# Reading a minibinder interface with a DUF2197 protein

The target is a small DUF2197 domain-containing protein from Oceanospirillaceae, possibly represented here by just one domain. Its site consists mainly of strands and loops, where nonpolar side chains lie among polar and charged ones.

Target sequence: MRCLCPQCKSLLEHQSISLHSGLVEVKHIHNNTLYICKDCSAQIGLVSVPHSWQLMPYTENQRVA

Starting minibinder, 86 residues: PPAYGFGLEGLSLEVLMWFILRQSNPEARRIIREIFRAFRRGASRREIRRLFRRLSPDERRYFIDVAREFAGENPAARRLLRIVLN

Modelled complex:
Amino acid sequence: MRCLCPQCKSLLEHQSISLHSGLVEVKHIHNNTLYICKDCSAQIGLVSVPHSWQLMPYTENQRVA
Amino acid sequence: PPAYGFGLEGLSLEVLMWFILRQSNPEARRIIREIFRAFRRGASRREIRRLFRRLSPDERRYFIDVAREFAGENPAARRLLRIVLN
């Protein structure tokens, strides 16, 4: 998915403390948690300390470096 | 179905590496990035193991632990894990 839904855009832009309702936890290992948004399919990474939401590459081949 | 393309099977090597990279260890991060680069280009098992052995025992253990979390569903993670365990 190449377009982010408004909730994912807001999460990444504002670095919200809370999840939004579309995020489904896929994997949690120590300080890192991967979510996938059920609305836009974005892969959203959370680093807990220091707190940071990060947009991960999607499952299709990465085209641009 | 979308669920399968959405699960761990479809995760890129960059995501796996992201889980393995720890913020507090710059030297290990450089070595881990080199391991993934070598793995992506199809380097020999010996080359990959040589890189892996440059990691500290703590970093090697962490690498293995994280890769195990993916290996059940992700074939690339399974292959990488088999290389570094031997």

At the start, the binder's first helix lays Val15, Trp18 and Phe19 across a target patch that includes Asn32, Leu34 and Met56. Its fourth helix faces target Lys27, Ile29 and His30, while its opening loop reaches target Lys27, Leu34 and Ile36.

All structures and binding effects here are computed predictions, not experimental findings. Each trial makes swaps in the template, the best binder so far, and they carry forward only if the variant outperforms it.

## Trial 1

Is binding impaired by p.Phe6Leu/p.Leu11Arg?

Result: Yes, predicted binding is impaired. In the binder's opening loop, Phe6 rests against target Ile36 and Leu11 against target Leu34. After the swaps the binder shifts, Leu6 finds no lasting partner, and Arg11 only grazes target Gln43. Lost nonpolar packing probably explains the decline, though either swap could be responsible.

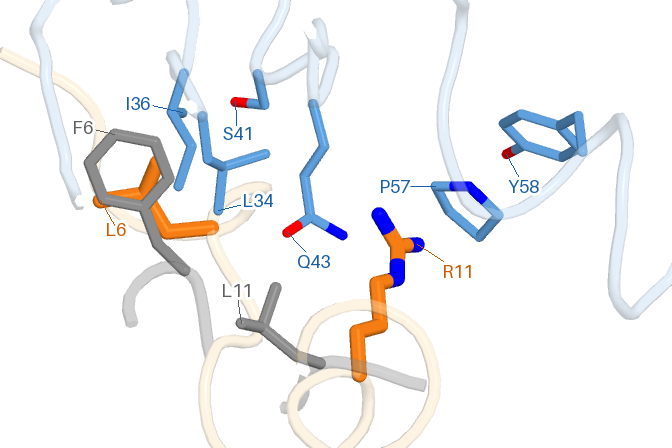
Binder swaps p.Phe6Leu/p.Leu11Arg near target Leu34, Ile36 and Gln43, with old side chains gray, new ones orange and target residues blue. In every panel, a dashed line is a polar contact in that particular model; the text follows the consensus of the predictions, so the two can differ.

## Trial 2

How does binding shift, if at all, with p.Ser12Thr/p.Trp18Asp?

Result: Predicted binding shifts sharply downward, and the binder cannot be placed reliably. Its loop residue Ser12 has no stable contact to lose. Trp18, however, lies against target Asn32, Thr33, Gly45, Leu46, Val47 and Met56, with a backbone hydrogen bond to Asn32 and a hydrogen bond to Gln54. A short, charged aspartate is unlikely to replace that broad ring.

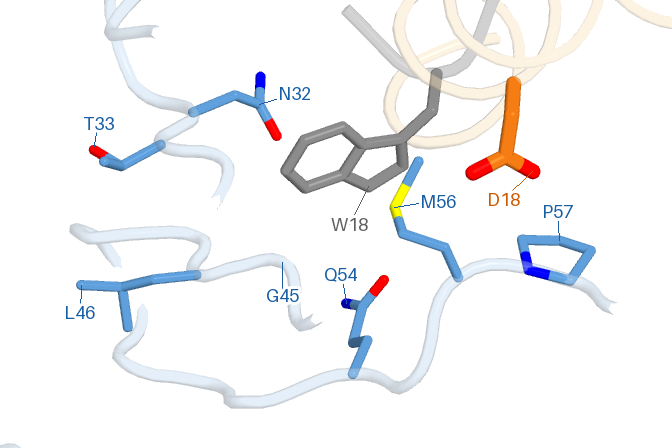
Binder swap p.Trp18Asp among target Asn32, Leu46, Gln54 and Met56.

## Trial 3

Does p.Gly7Asn/p.Phe70Val undermine what the template already does well?

Result: No, it is predicted to build on it, and this variant becomes the template. On the binder's fourth helix, Phe70 touches target Lys27 and Ile29, whereas Val70 touches only Lys27. Loop position 7 has no steady contact either way. The binder repositions, so a smaller side chain may let it settle more comfortably, but replacing the flexible glycine could also matter.

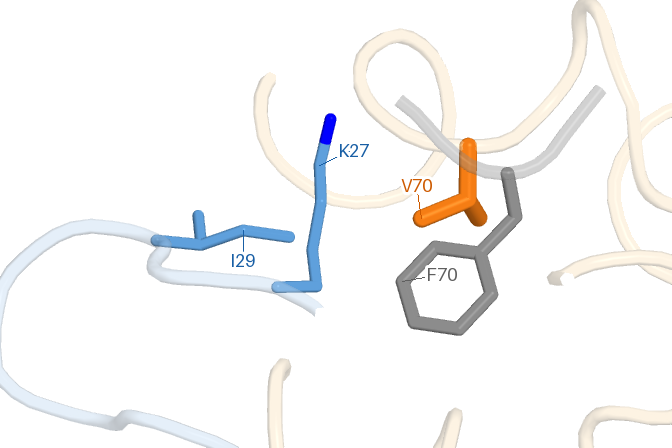
Binder swap p.Phe70Val beside target Lys27 and Ile29.

## Trial 4

Is binding impaired by p.Glu14Asn/p.Gln23Glu?

Result: Not at all; predicted binding is enhanced, and both swaps join the template. On the first helix, Glu14 leans on target Pro57, while Asn14 merely brushes Pro57 and Tyr58. Binder loop position 23 loses its faint touch on target Pro50. A negative charge moves and the binder shifts, but these contacts do not explain the gain.

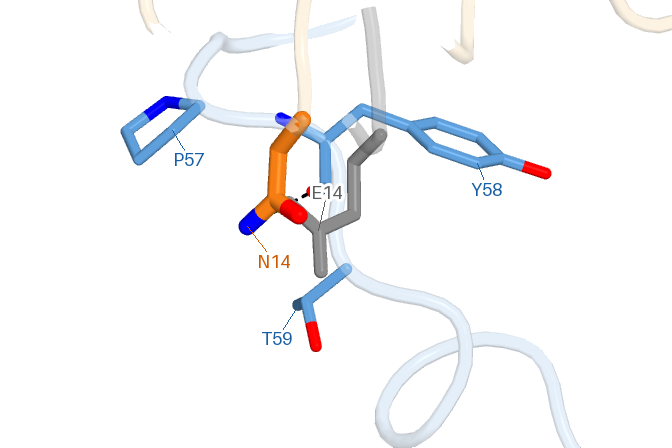
Binder swap p.Glu14Asn near target Pro57, Tyr58 and Thr59.

## Trial 5

Can you tell how binding shifts, if at all, with p.Pro2Asn/p.Val70Trp?

Result: It shifts downward in the prediction. Binder loop position 2 stays out of the interface, while Trp70 keeps target Lys27 and adds Ile29. However, binder Leu8 leaves Lys27, and the salt bridge to that lysine passes from binder Glu69 to Glu73. The bulky ring may disturb its neighbours more than its added contact is worth.

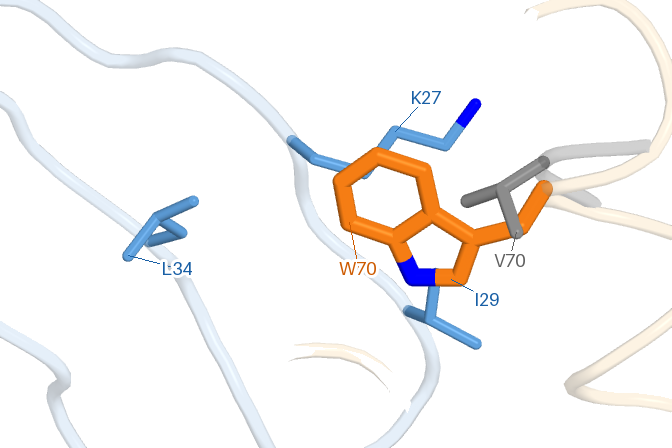
Binder swap p.Val70Trp near target Lys27, Ile29 and Leu34.

## Trial 6

Does p.Arg22Gln/p.Val70Trp undermine the template's fit?

Result: Yes, it severely undermines modelled binding. Trp70 again meets target Lys27 and Ile29. In the loop after the first helix, Gln22 settles against target Asn32 and Val47, where Arg22 has no steady partner. The binder moves and its Phe19 gains target Thr33, but Trp18 loses the backbone hydrogen bond to target Asn32. The new contacts may come at the expense of a more valuable one.

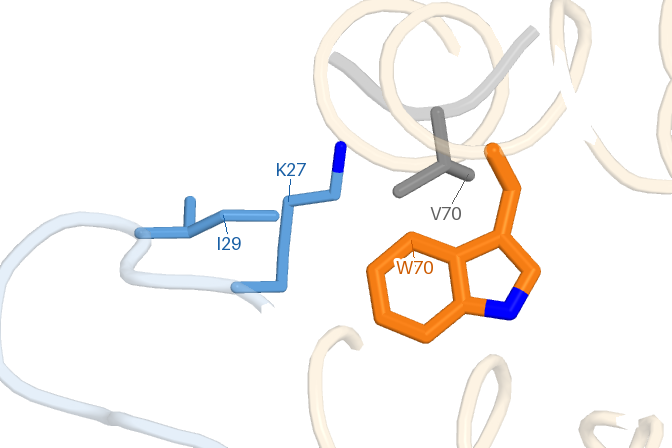
Binder swap p.Val70Trp beside target Lys27 and Ile29.

## Trial 7

Is binding impaired by p.Leu11Ile/p.Val70Trp?

Result: Yes, computed binding is impaired. Binder Ile11 skims target Leu34 just as leucine does. Trp70 adds target Ile29, and binder Glu73 again replaces Glu69 in the salt bridge to target Lys27. With so little changing at position 11, suspicion falls on the tryptophan, although it is not tested alone.

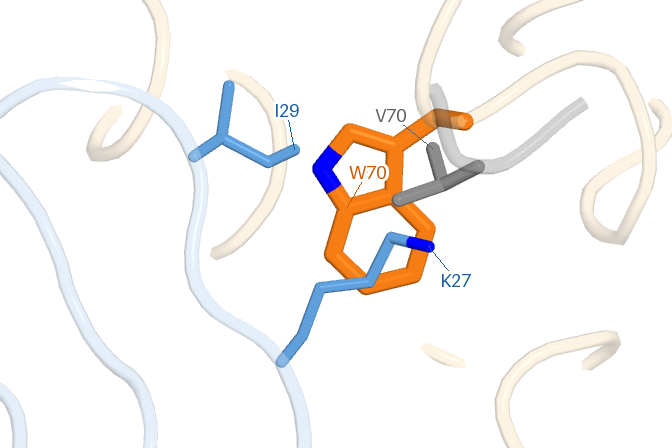
Binder swap p.Val70Trp with target Lys27 and Ile29.

## Trial 8

Which way does binding shift, if at all, with p.Arg40Leu/p.Val70Trp?

Result: Predicted binding shifts steeply downward. On the second helix, Leu40 reaches target Arg63, which Arg40 does not. The repositioned binder also sets Leu11 against target Leu34 and Trp70 against target Ile29. Yet target Lys27 loses binder Leu8 and trades its Glu69 salt bridge for one with Glu73. Extra contacts need not mean a better fit, and they leave the size of this drop unexplained.

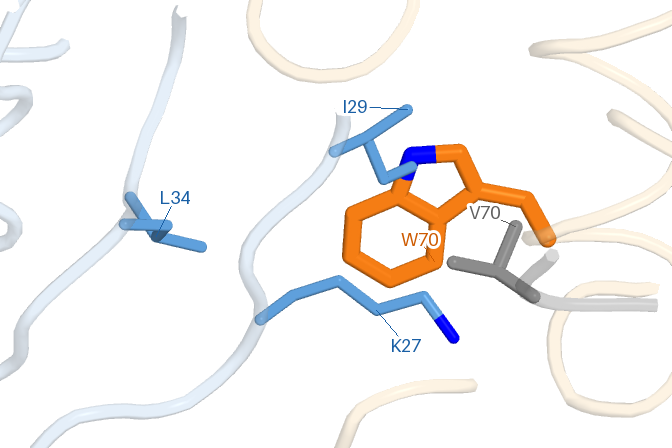
Binder swap p.Val70Trp alongside target Lys27, Ile29 and Leu34.

## Trial 9

Does p.Ser12Thr/p.Glu23Gln undermine what the template achieves?

Result: Yes, it undermines predicted binding. Binder position 12 loses a light touch on target Pro57, while the restored Gln23 gains target Val47 and Pro50. As the binder shifts, Phe6 leaves target Ile36, Leu8 leaves target Lys27, and Glu73 takes over Glu69's salt bridge. Glu23 may favor a better placement without steadily touching the target, though Thr12 could share the blame.

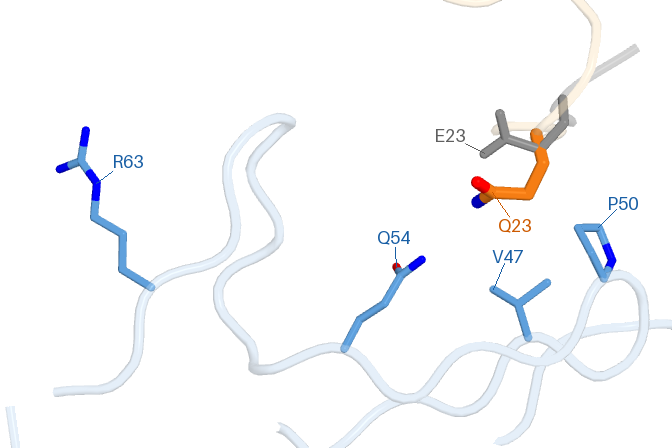
Binder swap p.Glu23Gln near target Val47, Pro50 and Gln54.

## Trial 10

Is binding impaired by p.Arg22Gln/p.Leu80Phe?

Result: Yes, modelled binding is greatly impaired. Position 80, on the fifth helix, stays off the target. Gln22 again meets target Asn32 and Val47, and the shifted binder gains Glu23 hydrogen bonds to target His30 and Asn32, plus a Glu73 salt bridge to target Lys27. Meanwhile, binder Leu8 leaves that lysine, and Trp18 loses target Val47 and its backbone hydrogen bond to Asn32. Both Gln22 variants lose this bond, suggesting that the glutamine intrudes on the tryptophan's site.

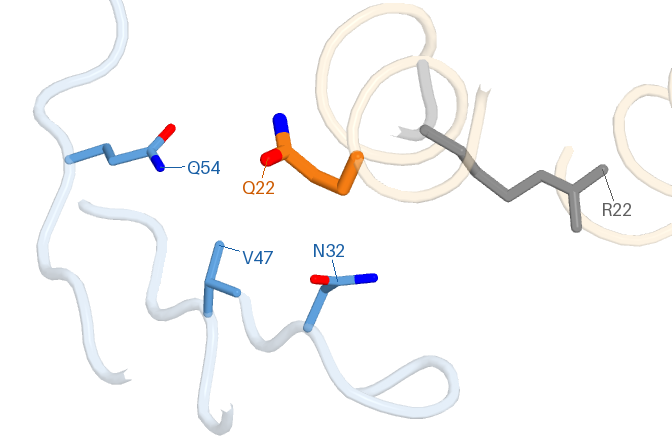
Binder swap p.Arg22Gln near target Asn32, Val47 and Gln54, with the old binder laid onto the new pose.

## Trial 11

How does binding shift, if at all, with p.Phe6Ile/p.Trp18Gln?

Result: Computed binding shifts far downward, with no trustworthy arrangement of the complex. In the template, Phe6 covers target Val26 and Ile36, and Trp18's broad patch includes target Tyr58. Glutamine can form hydrogen bonds but lacks a large, flat surface. Together with trial 2, this suggests that position 18 needs its ring, although each trial includes another swap.

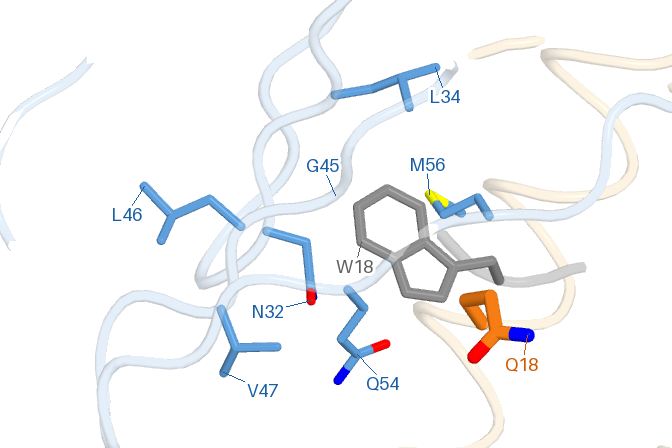
Binder swap p.Trp18Gln among target Asn32, Val47, Gln54 and Met56.

## Trial 12

Does p.Phe6Leu/p.Glu69Pro undermine the template's fit?

Result: Yes, it badly undermines predicted binding, leaving the binder's placement uncertain. Template Glu69 holds target Lys27 through a salt bridge and a backbone hydrogen bond, and rests on target Ile29. Proline removes the charge and may distort the fourth helix. Losing the Phe6 ring could add to the damage.

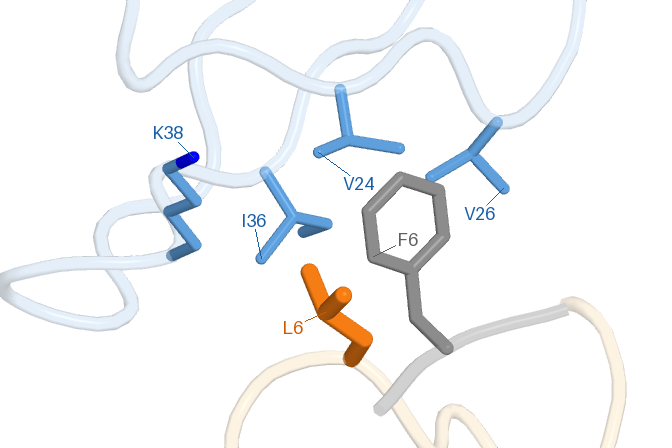
Binder swap p.Phe6Leu near target Val24, Val26 and Ile36.

## Trial 13

Is binding impaired by p.Leu11Val/p.Glu69Leu?

Result: Yes, predicted binding is severely impaired, and no dependable complex emerges. Binder Leu11 only grazes target Leu34, so losing Glu69 is the likelier cause. Leucine suits a helix but cannot pair with the charge on target Lys27, which suggests that preserving the helix is not enough.

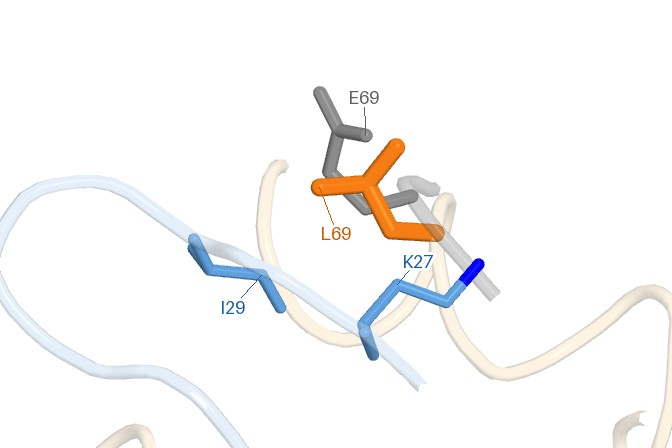
Binder swap p.Glu69Leu beside target Lys27 and Ile29.

## Trial 14

Can you tell how binding shifts, if at all, with p.Asn14Ile/p.Val66Leu?

Result: Modelled binding shifts sharply downward, and the new contacts cannot be established. In the template, Asn14 brushes target Pro57 and Tyr58, while Val66 sits against target Ile29. Leucine's longer reach might crowd the fourth helix against the target, or isoleucine might suit the interface edge poorly. The trial cannot separate these possibilities.

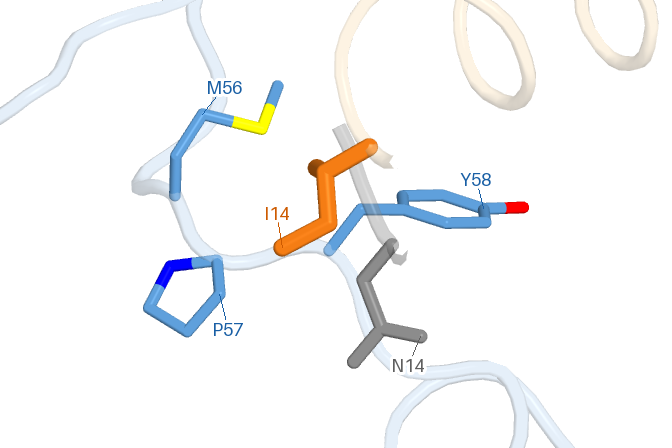
Binder swap p.Asn14Ile near target Met56, Pro57 and Tyr58, with the variant laid onto the earlier design's pose.

## Trial 15

Does p.Val66Phe/p.Val70Gln undermine what the template does well?

Result: Yes, it greatly undermines expected binding, and no convincing placement remains. These binder valines present compact nonpolar surfaces to target Ile29 and Lys27, respectively. Both replacements are larger, and glutamine is also polar. This face of the fourth helix seems to have little spare room.

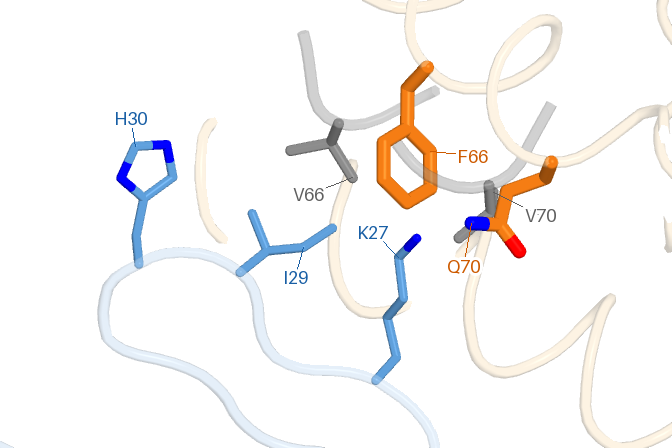
Binder swaps p.Val66Phe/p.Val70Gln near target Lys27, Ile29 and His30.

## Trial 16

Is binding impaired by p.Leu8Lys/p.Asn14Met?

Result: Yes, computed binding is heavily impaired, with no reliable bound structure. Binder Leu8 normally lies against target Lys27, so a lysine there could bring like charges together. Met14 also puts a longer, nonpolar side chain near target Pro57 and Tyr58. Either swap could contribute.

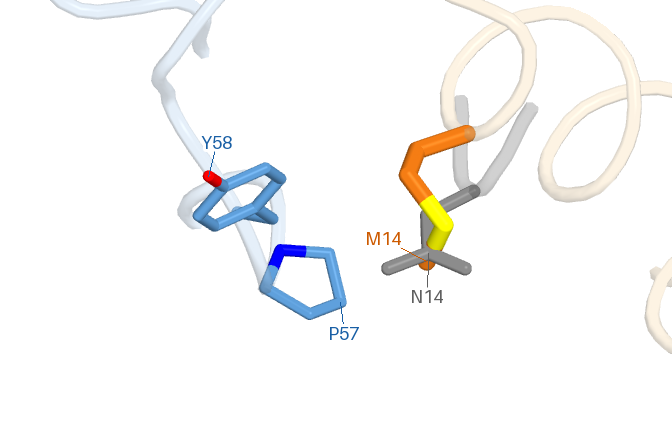
Binder swap p.Asn14Met beside target Pro57 and Tyr58.

## Trial 17

Which way does binding shift, if at all, with p.Asn14Glu/p.Phe19Val?

Result: Predicted binding shifts far downward, and the binder's position becomes uncertain. Its Phe19 spans target Lys27, Ile29, Asn32 and Leu34, a reach that valine probably cannot match. Earlier templates form an interface with Glu14, so the missing ring is the stronger suspect, though the reversion may cost something too.

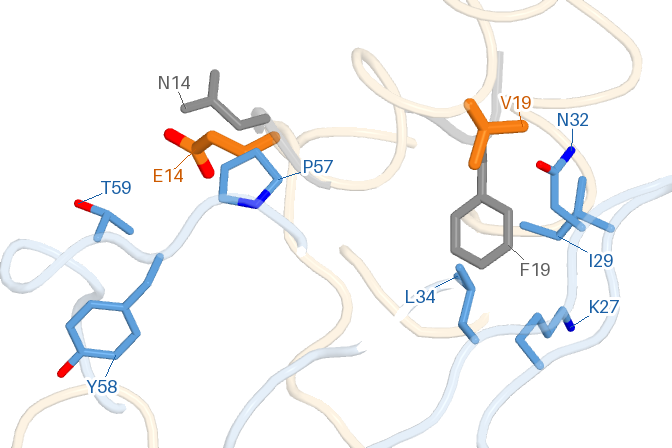
Binder swaps p.Asn14Glu/p.Phe19Val near target Lys27, Ile29, Leu34 and Pro57.

## Trial 18

Does p.Leu16Ile/p.Arg29Gln undermine the template's fit?

Result: Yes, it strongly undermines predicted binding. Position 16, on the first helix, has no lasting target contact either way. On the second helix, Arg29 forms a hydrogen bond to target Tyr58 and a salt bridge to target Glu60, and neutral Gln29 keeps neither. The binder shifts, and its Leu8 and Val70 leave target Lys27. The lost charge pair is a plausible cause, though Ile16 might also alter the binder's internal packing.

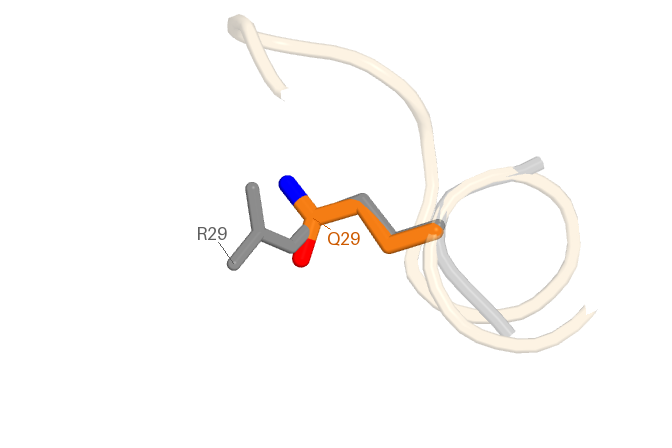
Binder swap p.Arg29Gln, with the old binder laid onto the new pose and no target residue close enough to draw.

## What this target wants from a binder

The best design comes from trial 4 and carries p.Gly7Asn/p.Glu14Asn/p.Gln23Glu/p.Phe70Val. It is predicted to bind far better than the starting design, and its interface is modelled with confidence.

Final sequence: PPAYGFNLEGLSLNVLMWFILRESNPEARRIIREIFRAFRRGASRREIRRLFRRLSPDERRYFIDVAREVAGENPAARRLLRIVLN

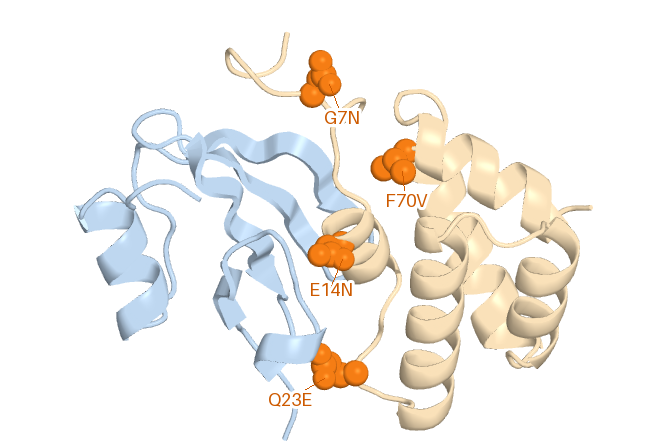
The whole final complex, with the target pale blue, the binder pale orange and side chains that differ from the start as orange spheres.

Because the swaps come in pairs, preferences at single positions remain inferences. On the binder's first helix, the predictions favor large aromatics: Trp18 for broad packing and hydrogen bonds to target Asn32 and Gln54, and Phe19 for the patch around target Ile29 and Leu34. Binder Val15 adds nonpolar contact nearby, as do Phe6 and Leu8 in the opening loop.

On the fourth helix, they favor compact valines at 66 and 70, with acidic Glu69 paired to target Lys27, while binder Tyr62 and Asp65 meet target His30. On the second helix, positively charged Arg29 and Arg33 pair with target Glu60. Binder Asn7, Asn14 and Glu23 belong to the favored design despite making little direct contact.

The predictions argue against shrinking the binder's aromatics at 6, 18 and 19, enlarging positions 66 or 70, removing the charge at 29 or 69, and placing lysine at 8 or glutamine at 22. Above all, they favor preserving the arrangement around binder Trp18 and target Lys27 over collecting extra contacts.